# Editing a nanobody against a Streptomyces nucleotide-binding protein

The target is the Streptomyces protein annotated as Nucleotide-binding protein (Truncated by insertion of ISSav4C).

Target sequence: MLKEIATRFRTREVRSGQVLFEAGQPVTEAYVIAHGRFTRYTAGKYGEEETIGVVTDGDQMGDEAIGQSDPLWLSSVRAETAGVVLVLPWDVVTEFTERVPSLAAHLVGLR

Starting nanobody (VHH), numbered sequentially along the chain: EVQLVESGGGLVQAGGSLRLSCVASGIDDGLLLKAWYRQPPGNERDWVATIDTEEIVYADSVKGRFTVSRDNAKNTLYLQMNSLEPEDTATYYCWDILRDIWGQGTLVTVSS

The predicted pose of the binder on its target:
């Protein structure tokens, strides 16, 4: 099972300052951080950037959208350092979560 | 049981070479989504390389000197380290990214 899904990931290098995704954009892929430091943020009441948290090596993003129809990102993420993310296309996420409910729980439950 | 076991570390002179091994037991994923890290004495772990299906990505500090390869028949990931420098002295670890499993590490000491 993990062998099959492991072959579907792609590596993507990111640059410092690169925005991975912005709130309101369609969720078209999920991410696992292989290396790097990233800020999760959203717009504040007056349009200023409001930091929600930091994500780093081993953290996942996009799992929160599993099971939603046409999901949108609820927050934005920007690389603070150069790094590497592992990318799983959303149709692959959907395929595996339908076939293997325990994998969906694993992806959602990863801390 | 799922394990990663590193070996091949040792003492080497600056300019020398070593090949490290990481044997994956109980893991059958083609040795994908693995990484090499190193921890210099008294410092945090530093990223060395990330391995997936199509690409191996290296930290800038090791590009051109270190090469990752795989032997799927032996379920073993290799790190070939050439042109070693004293700053390469560290305990080297392999990491299974999805399982969040680390090996125990193998010590490399590069003397000047």
């Amino acid at each position: 099972m993990l062998k099959e899904i492991a072959t579907r990931f792609r590596t993507r290098e990111v640059r410092s300052g690169q925005v991975l995704f912005e709130a309101g954009q369609p969720v078209t892929e999920a991410y696992v951080i292989a290396h790097g430091r990233f800020t999760r943020y959203t717009a504040g009441k007056y349009g200023e950037e409001e930091t929600i948290g930091v994500v780093t090596d081993g953290d996942q993003m996009g799992d929160e959208a599993i099971g939603q129809s046409d999901p949108l990102w609820l927050s934005s993420v920007r690389a603070e350092t150069a790094g590497v993310v592992l990318v799983l296309p959303w149709d692959v996420v959907t395929e595996f979560t339908e076939r293997v409910p325990s994998l969906a729980a694993h992806l959602v439950g990863l801390r | 049981e799922v394990q990663l076991v590193e070996s091949g570390g040792g003492l080497v002179q600056a300019g020398g070479s070593l090949r490290l091994s990481c044997v994956a037991s109980g893991i059958d994923d083609g040795l994908l989504l693995k990484a090499w890290y190193r921890q210099p004495p008294g410092n945090e772990r530093d990223w060395v390389a990330t391995i997936d299906t199509e690409e191996i990505v290296y930290a800038d500090s090791v590009k051109g000197r270190f090469t990752v390869s795989r032997d799927n028949a032996k379920n073993t990931l290799y790190l070939q380290m050439n042109s070693l420098e004293p700053e390469d002295t560290a305990t080297y670890y392999c990491w299974d990214i999805l399982r969040d499993i680390w090996g125990q590490g193998t010590l490399v000491t590069v003397s000047s």

Every structure and binding outcome in this document comes from computation, not from experiment.

## The CDR1 and CDR3 loops

The first trial makes G30R in CDR1 of the starting design, which is the initial parent. The glycine only grazes target K3. The predicted affinity conferred by G30R falls far below that of the parent, and the variant has no reliable placement on the target. The loop may need the backbone freedom of glycine, or arginine may be repelled by the lysine.

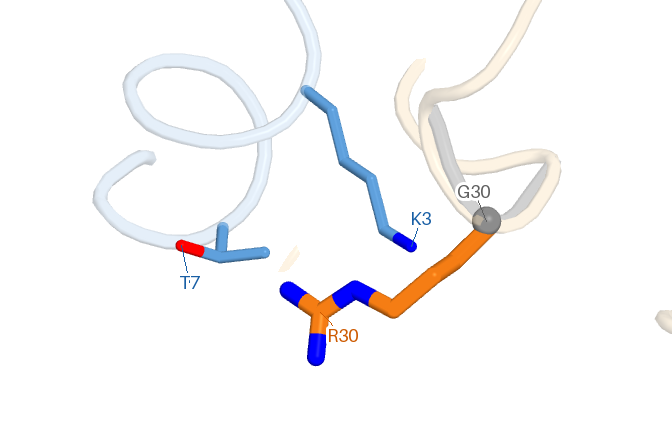
G30R overlaid on the parent's pose near target K3 and T7, with the old residue in gray, the new one in orange and target residues in blue. Dashes in these pictures mark polar contacts in a single prediction; the discussion ignores those that don't recur across predictions.

Next, D28F/L98D is examined. Binder D28 brushes target K3, while binder L98 in CDR3 rests against target F9. Predicted binding is greatly diminished, and no clear binding mode emerges. A carboxylate against an aromatic ring is a plausible cause, although the two edits cannot be separated.

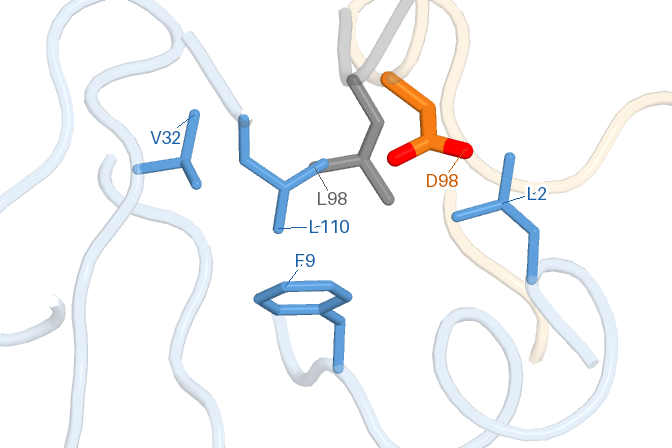
L98D with target L2, F9, V32 and L110.

D29K/W95M replaces an aspartate that lies against target K3 and a tryptophan that covers target D57 and G58. For modelled binding, the pair is very harmful, and the new contacts are uncertain. Placing lysine beside lysine, losing the broad indole ring, or both could be responsible.

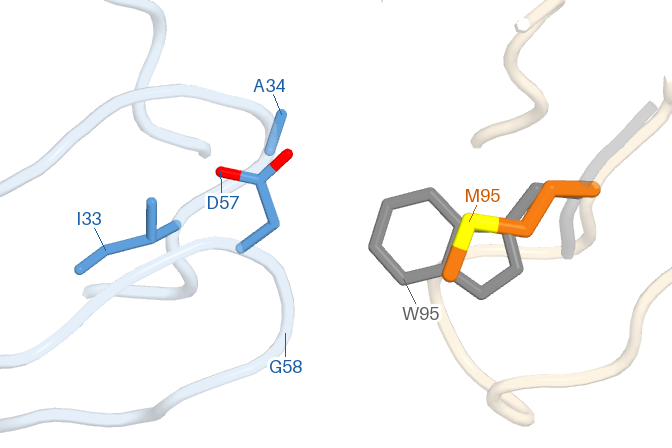
W95M overlaid on the parent's pose, with target I33, A34, D57 and G58.

L98P changes only the leucine that meets target F9. This variant is predicted to bind much less strongly than the parent, and its position on the target is unresolved. Proline has less reach than leucine and restricts the backbone, so it may both lose the contact and distort CDR3.

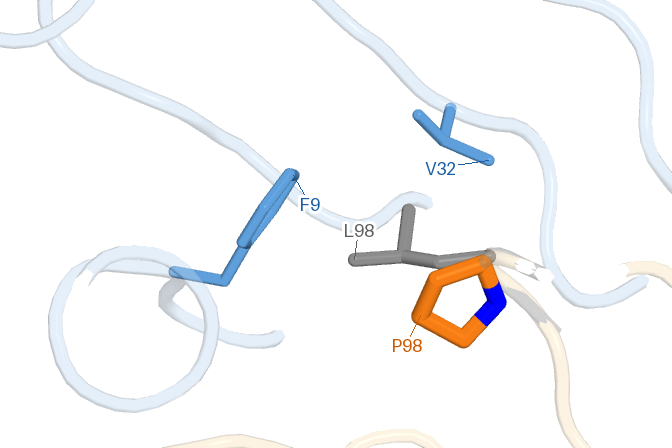
L98P overlaid on the parent's pose, with target F9 and V32.

## Contacts with the target's N-terminal helix and V84

V57T/R99Y alters a CDR2 valine touching target V84 and a CDR3 arginine touching target L2. In the model, the pair makes the binder less sticky toward the target, with no dependable bound arrangement. Threonine brings a hydroxyl to a nonpolar contact, and tyrosine replaces a flexible charged chain with a ring. Either could be costly.

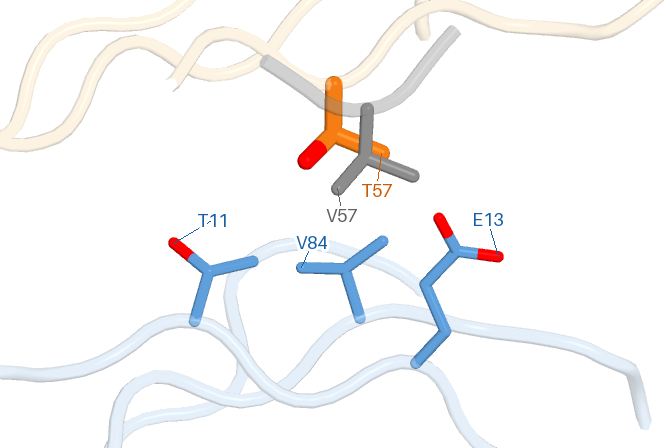
V57T with target T11, E13 and V84.

D28E lengthens the acidic side chain that makes glancing contact with target K3. Its effect on predicted binding is negative, and the complex is poorly defined. With the charge preserved and the original contact so marginal, the contacts do not explain the loss.

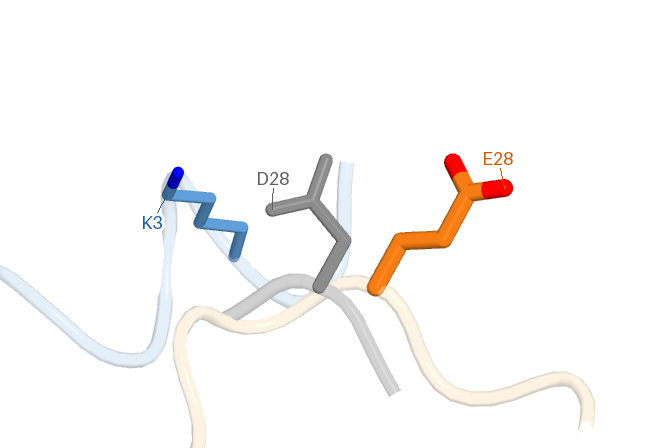
D28E with target K3.

R99N puts a short, neutral amide in place of the arginine that leans on target L2. The affinity computed for R99N trails that of the parent. No trustworthy contacts can be assigned, but the length or positive charge of arginine may matter here.

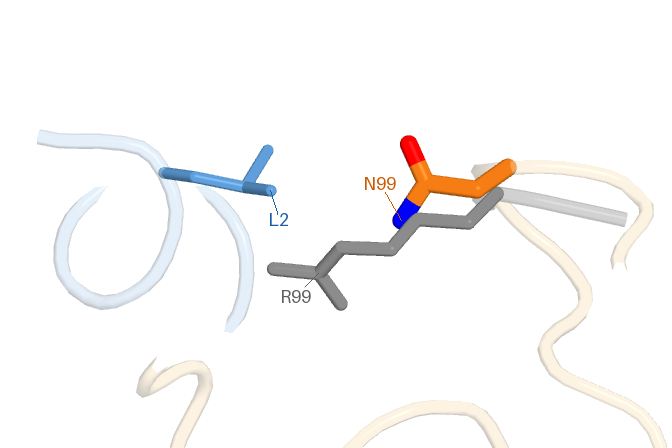
R99N with target L2.

The next trial examines L32F, at a CDR1 leucine lying across target A6 and T7. Modelled binding is diminished, and the binder's orientation is left in doubt. A rigid aromatic ring may fit this helix surface less well than leucine does.

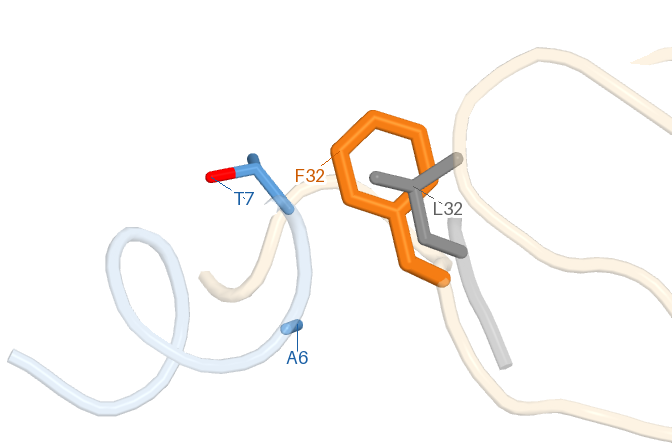
L32F with target A6 and T7.

## Around target G58, F9 and A34

W95Y places a smaller aromatic residue where tryptophan lies over target D57 and G58. For binding to the target, the edit is predicted to be harmful, and no convincing complex forms. The full surface of the indole may be needed to cover this stretch of the target, which would also fit the earlier result with D29K/W95M.

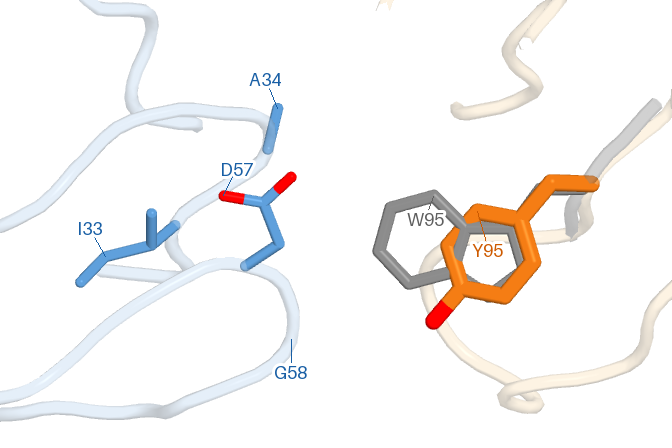
W95Y overlaid on the parent's pose, with target I33, A34, D57 and G58.

L98F enlarges the hydrophobic side chain next to target F9. The variant is expected to bind far less strongly and cannot be placed with confidence. Together with the proline and aspartate variants, this suggests that the site depends on the size and shape of leucine, and that hydrophobicity alone is not enough.

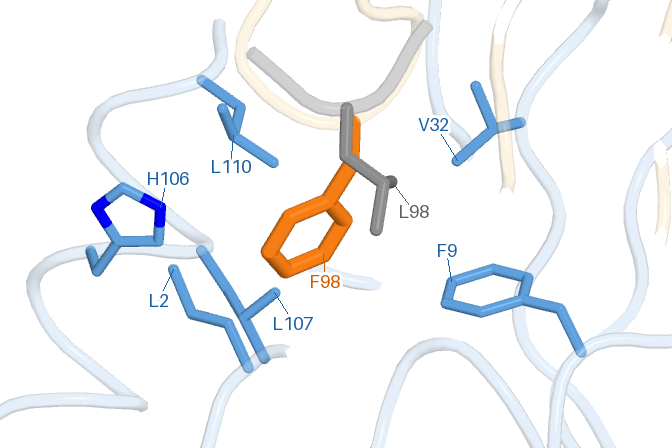
L98F with target L2, F9, V32, H106, L107 and L110.

D100Q changes a CDR3 aspartate that has no consistent contact with the target. The edit is predicted to make the binder stickier, and this variant becomes the parent. Binder Q100 sits against target G58 and hydrogen-bonds to its backbone. The longer, neutral side chain probably reaches a partner that aspartate cannot, and removing a negative charge near target D57 and D59 may also help.

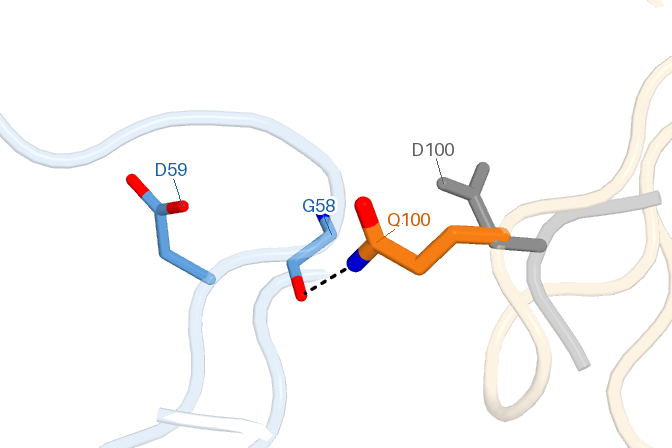
D100Q with target G58 and D59.

T50V/I97W alters the CDR2 threonine touching target A34 and the CDR3 isoleucine touching target L86. The predicted affinity lags far behind that of the new parent, and the bound geometry is uncertain. Tryptophan may be too bulky for the space, or the threonine hydroxyl may be needed, but the trial does not distinguish between these.

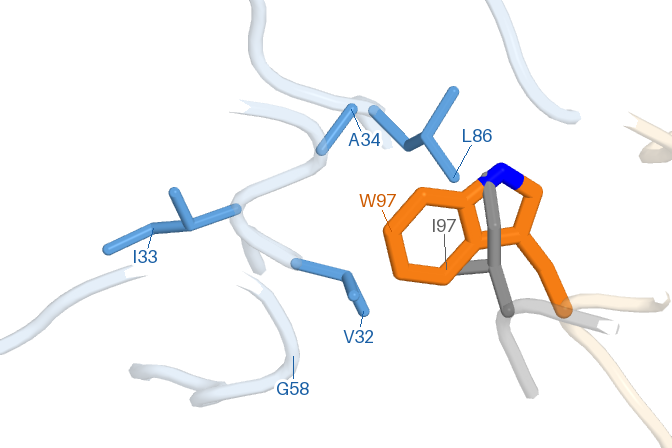
I97W with target V32, I33, A34, G58 and L86.

D28W/T50E is examined next, again changing the aspartate at the fringe of target K3 and the threonine against target A34. Computed binding is sharply reduced, with no well-defined complex. Glutamate may bury a charge against the alanine, although a large ring at binder position 28 could also contribute, since even D28E is unfavorable.

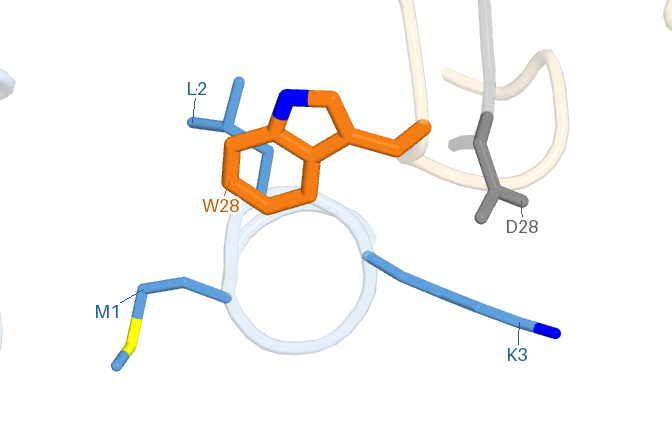
D28W with target M1, L2 and K3.

## From the target's N-terminal helix to the strand at T11

L33V/E54D shortens two side chains. Binder L33 in CDR1 contacts target A6, F9 and L86, and binder E54 in CDR2 forms a salt bridge with target R10. For predicted binding, the pair is beneficial, and both edits join D100Q in the parent.

Binder V33 keeps target A6 and F9 but not L86, while D54 has no stable partner. Binder D52 now touches target F9 and L86, and binder I97 loses its contact with the latter. Repacking may outweigh the lost salt bridge, but neither edit can be credited alone.

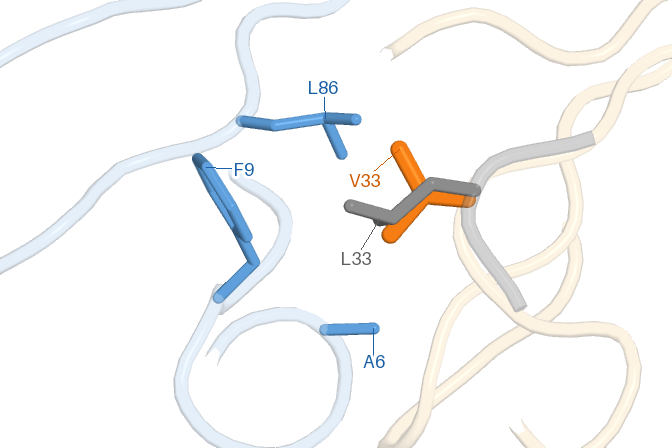
L33V with target A6, F9 and L86.

R99I substitutes a branched hydrophobic residue for the arginine beside target L2. The variant is predicted to bind less strongly than the parent. Isoleucine still meets target L2, and binder D28, D29 and D52 gain contacts with target K3, L2 and R10, respectively. However, binder D52 leaves target F9 and L86, and binder W95 leaves target D57. As R99N also suggests, arginine may supply something beyond nonpolar contact, perhaps helping to set the binder's orientation.

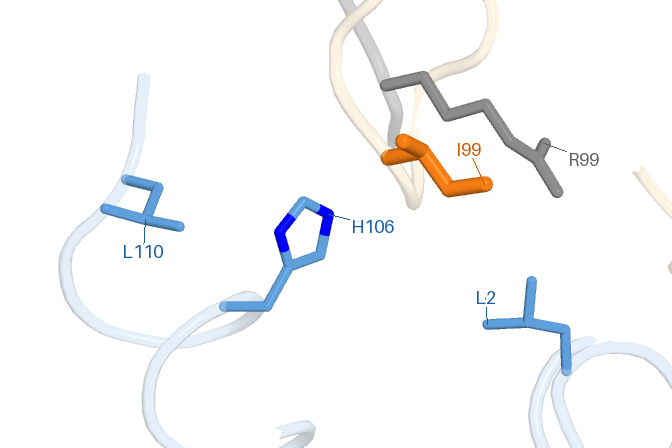
R99I with target L2, H106 and L110.

D52S replaces the CDR2 aspartate that lies against target F9 and L86 and hydrogen-bonds to the side chain and backbone of target T11. Its effect on modelled binding is positive, and it is carried into the parent. Serine keeps only the bond to the T11 side chain, while binder T53 and D54 settle against target T7 and T11, respectively. A small neutral residue probably avoids holding a charge beside hydrophobic groups and lets the loop approach more closely.

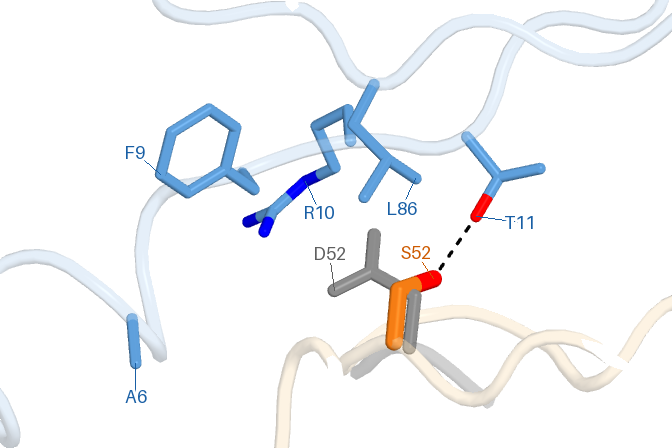
D52S with target A6, F9, R10, T11 and L86.

S52P/D54F changes that serine together with binder D54, which in this parent touches target R10 and T11 and hydrogen-bonds to the side chain and backbone of T11. The expected affinity is far below that of the parent. Proline only skims target T11 and L86, and phenylalanine finds no lasting contact. Binder T53 loses its bond to the target T7 backbone, and binder E55 moves off target T11 and away from the like charge of E13. Neither new side chain can hydrogen-bond, so loss of the loop's polar network is the likely cause.

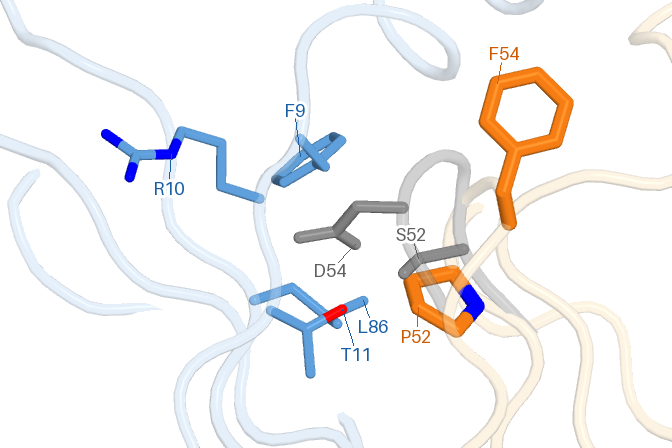
S52P/D54F with target F9, R10, T11 and L86.

Here L32I/V33L is examined. Binder L32 contacts target A6 and T7, and binder V33 in this parent reaches target A6, F9 and L86. Predicted binding is essentially unaffected, and the parent is retained. Both positions keep their partners. The hydrogen bond from binder T53 shifts from the backbone of target T7 to that of A6, binder I97 regains target L86, and binder D54 no longer rests on target T11. These changes appear to balance.

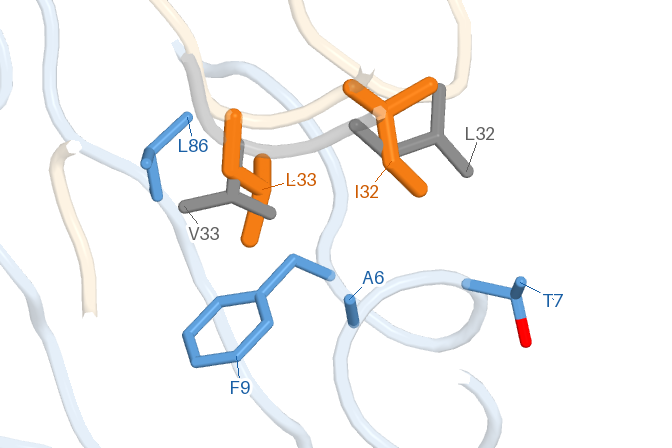
L32I/V33L with target A6, T7, F9 and L86.

## The interface as a whole

The best design carries L33V/D52S/E54D/D100Q. It is predicted to bind far better than the starting design, and its interface is modelled with confidence.

Final sequence: EVQLVESGGGLVQAGGSLRLSCVASGIDDGLLVKAWYRQPPGNERDWVATISTDEIVYADSVKGRFTVSRDNAKNTLYLQMNSLEPEDTATYYCWDILRQIWGQGTLVTVSS

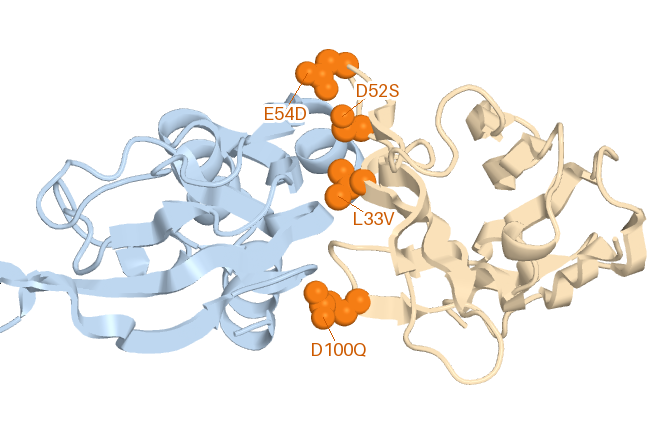
The final complex, with the target in pale blue, the binder in pale orange and the side chains of L33V/D52S/E54D/D100Q as orange spheres.

The predictions favor moderately sized aliphatic side chains against target A6, T7, F9 and L86. These are leucine at binder position 98 and the pair L32 and V33, for which I32 with L33 does about as well. Near target D57 and G58, they favor tryptophan at binder position 95 and a neutral, hydrogen-bonding glutamine at 100. In CDR2 they favor short polar residues, with S52 and D54 bonding to target T11 and T53 to the backbone of target T7.

Binder framework residues Y37, which bonds to target A34 and D57, and W47, which lies on target H35 and V84, also support the modelled interface but are untested. Binder D29, T50 and V57 make further contacts and are changed only in paired edits, all unfavorable.

The predictions argue against aromatic rings at binder positions 32 and 98, proline at 98, a smaller residue at 95, and removing the hydrogen-bonding groups at 52 and 54 together. They also suggest keeping acidic side chains away from target F9. Binder D28, G30 and R99 make little contact, yet every variant that replaces one of them is predicted to bind less well, so a sparse contact does not show that a position is free to change.